Client: This site mixes exposed hydrophobic side chains with acidic and basic ones, so an antibody must cover the greasy patches without stranding a charge. The target is yeast mitochondrial cytochrome b-c1 complex subunit 6.

Target sequence: MREECEKSESCHGYVHHFQECVERVQKEQEEEDYAHKAYKEDCVEEFFHLQHCINDCVAPKLFYKLK

Starting antibody Fv: VH: QVQLVQSGAEVKKPGSSVKVSCKASGGTDDYYSIGWVRQAPGQGLEWVGSVLVTLGITNYARKFQGRVTITADKSSNIAYMELTSLRFEDTAVYYCARNDLFDPDYDPDRPPPALKVWGQGTTVTVSS VL: QSALTQPPSASGSPGQSVTISCTGTYNDIGRSNGVSWYQQHAGKVPKLMIFEVSKRPSGVPDRFSGSKSGNTASLTVSGLQAEDEADYYCSSNINGLFGFVFGGGTKLTVL

Consultant: Every structure and binding effect discussed here is a computational prediction, not a measurement. H: and L: mark the antibody's heavy and light chains, each numbered sequentially; unprefixed residues belong to the target.

Client: What do H:T54V, H:T58P and H:F102Y do together?

Consultant: They are predicted to weaken binding greatly. In the parent sequence, H:T54 grazes E3 and E6, the H:T58 backbone hydrogen-bonds to Q26, and H:F102 lies against R2, Q51, I54 and N55. The candidate has no reliable docked structure, so contacts cannot identify the cause.

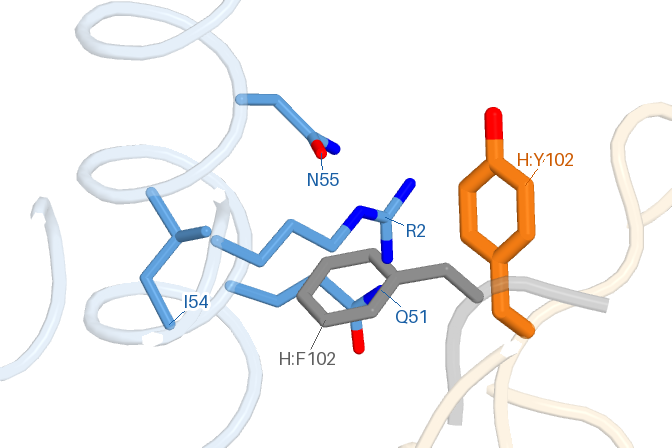
H:F102Y near R2, Q51, I54 and N55, with the old side chain gray, the new one orange and target residues blue. Here and below, any dashes link polar atoms that lie close in one sampled model; only those that persist from model to model count as bonds in the text.

Client: How about L:R31K, L:G34Y and L:L97I?

Consultant: This candidate is predicted to bind better and becomes the parent sequence. In CDR-L1, lysine gives up arginine's contact with Y39 but keeps the D42 salt bridge and K40 backbone bond. Tyrosine reaches V44 and F48, where glycine had no steady contact. In CDR-L3, isoleucine trades V25 for F18, retaining V22 and C43. Covering more hydrophobic surface may help, though no substitution is isolated.

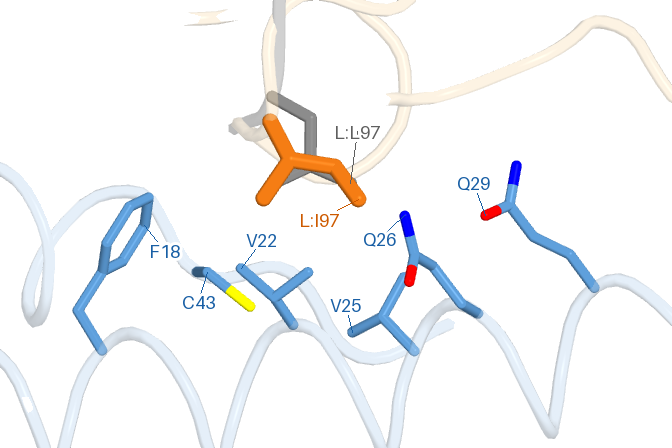
L:L97I among F18, V22, V25 and C43.

Client: And H:Y106G with L:S32H?

Consultant: The pair is predicted to boost binding and is carried forward. Neither residue at H:106 holds a steady contact. L:H32, unlike the serine, hydrogen-bonds to D42 and rests against D42 and V44. A polar ring suits an acid beside a hydrophobic residue, although the glycine could also contribute by reshaping CDR-H3.

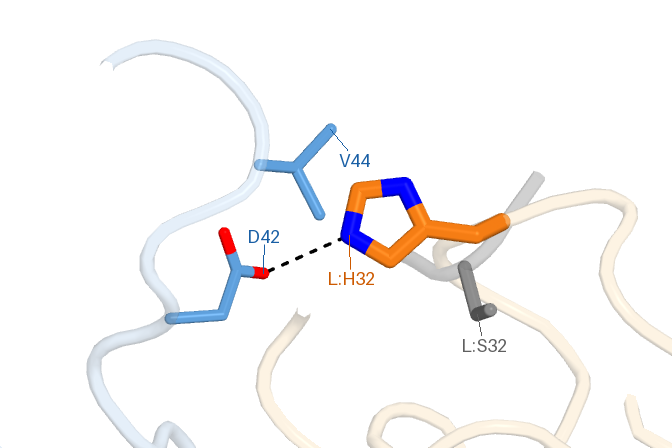
L:S32H beside D42 and V44.

Client: What about H:Y31F, H:T58Q and L:Y26R?

Consultant: They are predicted to diminish binding sharply. Without the hydroxyl, H:F31 in CDR-H1 loses the E6 hydrogen bond, and its Q51 contact goes too. H:Q58 preserves the backbone bond to Q26, and L:R26 adds contact with A38. The missing hydroxyl is one plausible cost.

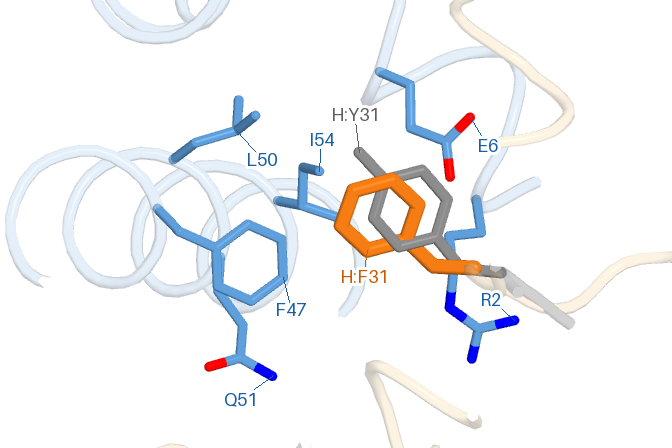
H:Y31F among R2, E6, F47, Q51 and I54.

Client: Suppose we combine H:P111V and L:N95S?

Consultant: The combination is predicted to be deleterious. Valine only brushes Q51, where proline sat against it. Serine gains a hydrogen bond to Q29 but loses the backbone-to-backbone bond with C43, perhaps a poor exchange.

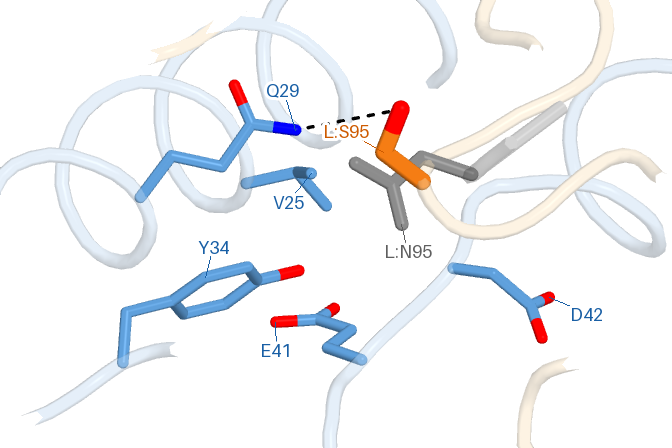
L:N95S near Q29, Y34 and D42.

Client: And L:N95S with H:R110H?

Consultant: This is also predicted to bind worse. Serine makes the same exchange. Histidine, shorter than arginine and mostly uncharged, keeps the F48 contact but loses the E45 salt bridge. Either loss could matter.

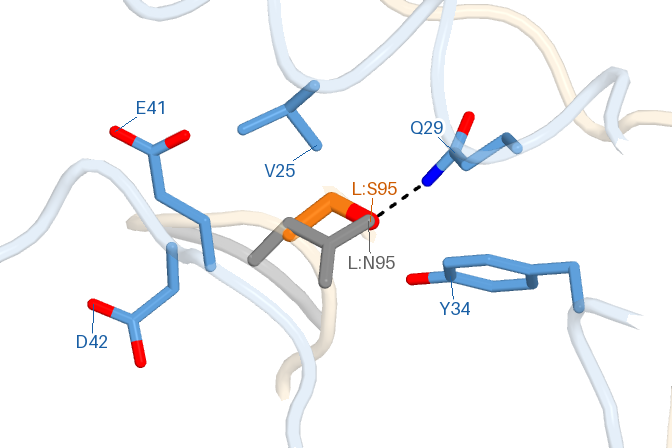
L:N95S with V25, Q29 and D42.

Client: What happens with H:D109G and L:G96N?

Consultant: They are predicted to weaken binding. The CDR-H3 aspartate lies against F48 and the target's H52, hydrogen-bonding to H52 and N55; glycine merely grazes F48. L:N96, like the glycine it replaces, makes only glancing contacts, so it offers little apparent compensation.

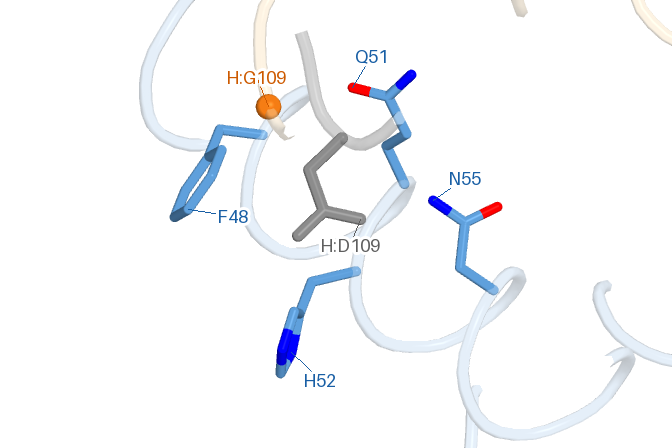
H:D109G beside target F48, Q51, H52 and N55.

Client: How do H:R110I, L:Y34W and L:N95R fare?

Consultant: The set is predicted to diminish binding. Tryptophan extends from V44 to F47 and F48, while L:R95 keeps the C43 bond and adds contacts with the target's Y34 and D42. Isoleucine, however, swaps the E45 salt bridge and F48 contact for Q51. That lost charge pair may outweigh the added surface.

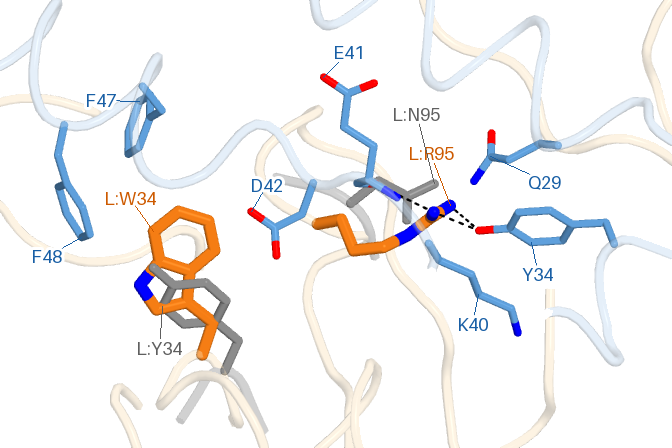
L:N95R and L:Y34W near target Y34, D42, F47 and F48.

Client: What of H:Y31W, H:L52I and H:T54V?

Consultant: This candidate is predicted to bind worse. Tryptophan reaches the target's L50 but leaves F47, Q51 and I54. Isoleucine settles against F18, which leucine only skimmed. Both H:Y31 and H:T54 hydrogen-bond to E6 in the parent sequence, and neither replacement does, which may leave that acid poorly partnered.

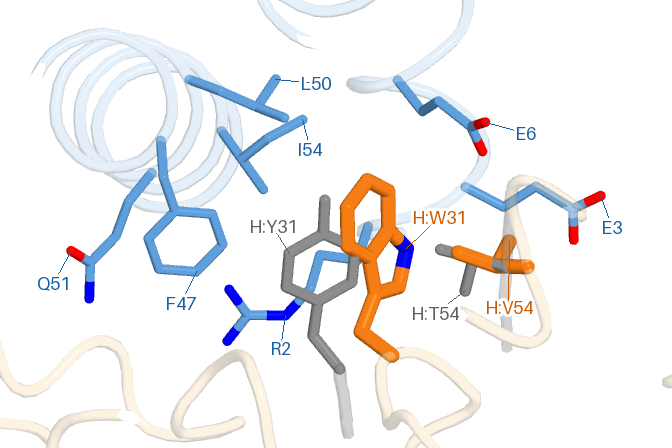
H:Y31W and H:T54V near R2, E3, E6 and target L50.

Client: And L:H32S with L:G96Y?

Consultant: The pair is predicted to be strongly deleterious. Restoring serine removes the histidine's contacts with D42 and V44. Tyrosine meets V22, V25 and C43 and bonds to Q26, but neighboring L:I97 loses V22 and V25. The new ring may simply displace existing packing.

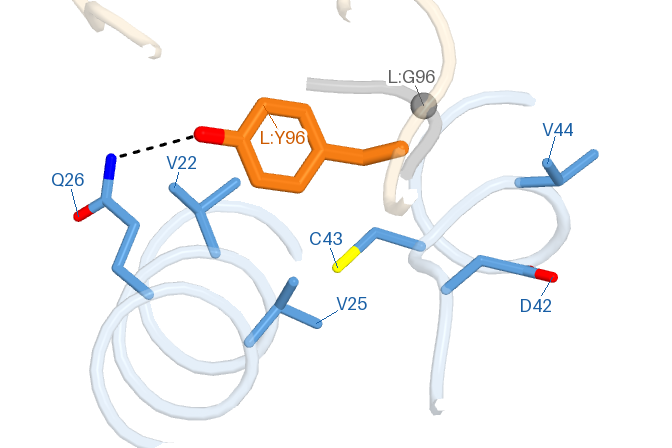
L:G96Y among V22, V25, Q26 and C43.

Client: What about H:F102E and H:P113Y?

Consultant: They are predicted to strengthen binding, giving a new parent sequence. H:F102 by now rests only against R2, and glutamate turns that contact into a salt bridge. H:Y113 lightly touches V44 and F47, where proline had no steady contact. Meanwhile, H:Y31 shifts its hydrogen bond from E6 to Q51. Charge pairing is a reasonable explanation, though the tyrosine may contribute.

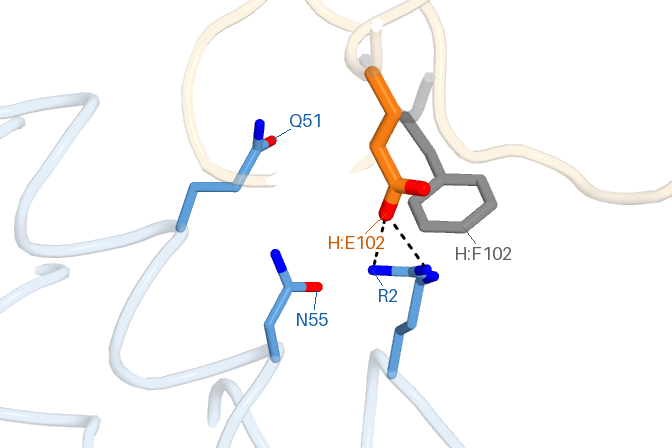
H:F102E near R2, Q51 and N55.

Client: How about H:I57L, L:N95R and L:F98W?

Consultant: This candidate is predicted to bind much worse. Leucine keeps F18 but loses V22. Arginine loses the C43 bond and sits near positively charged K40, where repulsion is possible. Tryptophan adds F18 to the existing F47 contact, apparently without making up the difference.

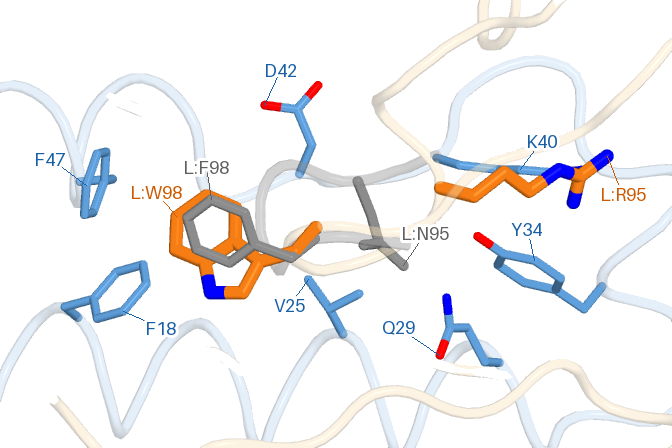
L:N95R and L:F98W near F18, K40, D42 and F47.

Client: And L:F98W with H:Y113K?

Consultant: Together they are predicted to weaken binding. Tryptophan contacts F47, as phenylalanine does, while lysine leaves V44 and only brushes F47. A charge may be unwelcome on this hydrophobic patch. H:P108 and H:D109 also lose their backbone bonds to Q51.

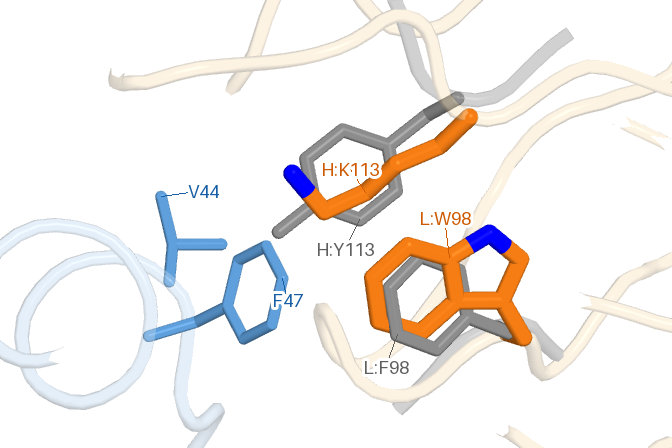
L:F98W and H:Y113K beside V44 and F47.

Client: What do H:L101T, H:Y113F and L:G96N do?

Consultant: They are predicted to diminish binding greatly. Threonine retains F47 and bonds to Q51, replacing leucine's backbone bond. Phenylalanine sits more firmly on V44, and asparagine makes only slight contacts. Hydrogen bonds elsewhere rearrange, but the contacts do not clearly explain so large a drop.

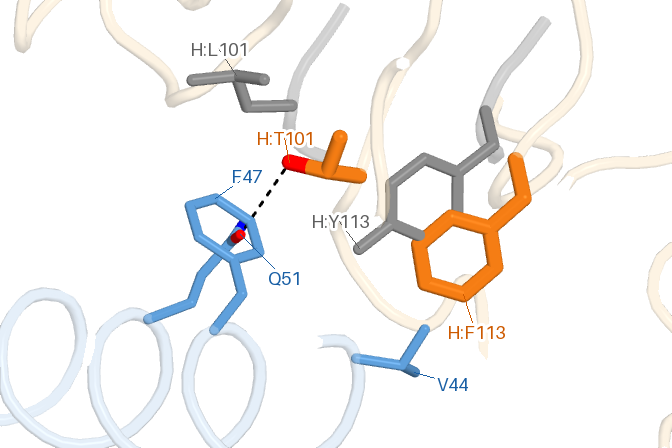
H:L101T and H:Y113F near V44, F47 and Q51.

Client: Suppose we combine H:L52I, H:R110H and L:N95S?

Consultant: The trio is predicted to be highly deleterious. Isoleucine keeps leucine's F18 contact, but histidine loses both E45 and F48, and serine again trades C43 for Q29. The H:K74 salt bridge to E3 also disappears. These losses probably add up.

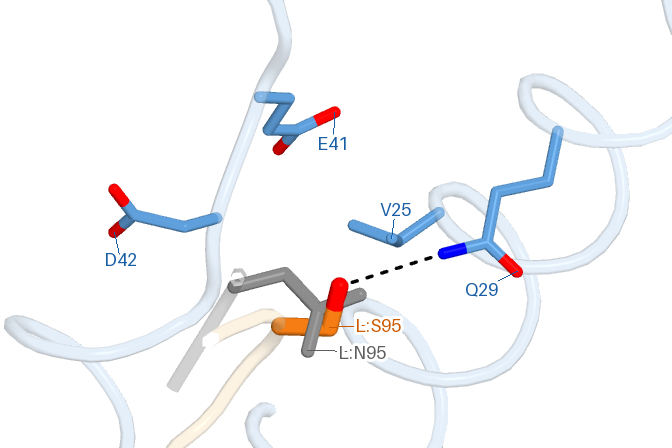
L:N95S near V25, Q29, E41 and D42.

Client: And H:Y31H with H:L55M?

Consultant: This pair is predicted to be neutral, so the parent sequence stays. Histidine keeps R2 but loses Q51, while flexible methionine in CDR-H2 extends from F18 to Q19 and the target's L50. Gains and losses may cancel.

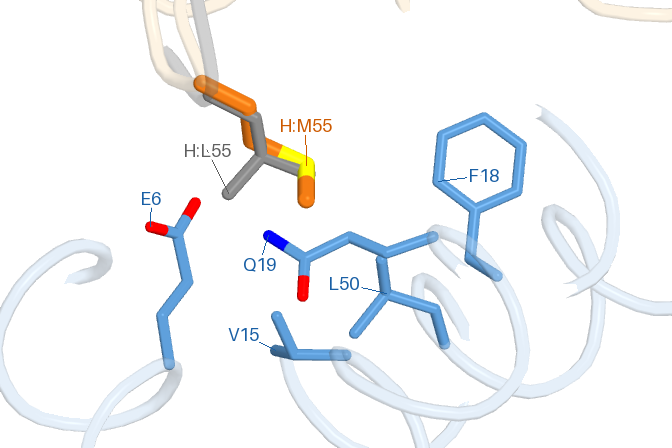
H:L55M among F18, Q19 and target L50.

Client: Which design is best overall?

Consultant: The one carrying H:F102E, H:Y106G, H:P113Y, L:R31K, L:S32H, L:G34Y and L:L97I. It is predicted to bind far better than the start, with moderate confidence in the modelled interface.

Its sequence is: VH: QVQLVQSGAEVKKPGSSVKVSCKASGGTDDYYSIGWVRQAPGQGLEWVGSVLVTLGITNYARKFQGRVTITADKSSNIAYMELTSLRFEDTAVYYCARNDLEDPDGDPDRPPYALKVWGQGTTVTVSS VL: QSALTQPPSASGSPGQSVTISCTGTYNDIGKHNYVSWYQQHAGKVPKLMIFEVSKRPSGVPDRFSGSKSGNTASLTVSGLQAEDEADYYCSSNINGIFGFVFGGGTKLTVL

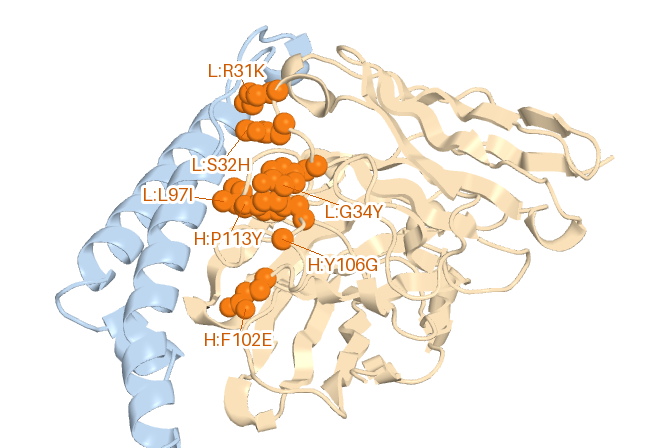
The whole final complex, with the target pale blue, the binder pale orange and side chains that differ from the start as orange spheres.

Client: So what does this target want from a binder?

Consultant: The predictions favor matched charges and hydrogen bonds around hydrophobic packing, although grouped substitutions leave individual contributions uncertain. They favor an acid at H:102 for R2, arginine at H:110 for E45, and lysine at L:31 with histidine at L:32 for D42. H:T54 supplies a hydroxyl to E6, H:D109 bonds to the target's H52 and N55, and L:N95 meets the C43 backbone.

Aliphatic side chains at H:52, H:55, H:57 and L:97 cover the F18 and V22 patch, while H:L101, L:Y34 and L:F98 cover F47 and V44. The predictions discourage combinations that strip those polar partners, replace L:G96 or L:N95, or put tryptophan at H:31, L:34 or L:98. Extra contact alone does not ensure better predicted binding.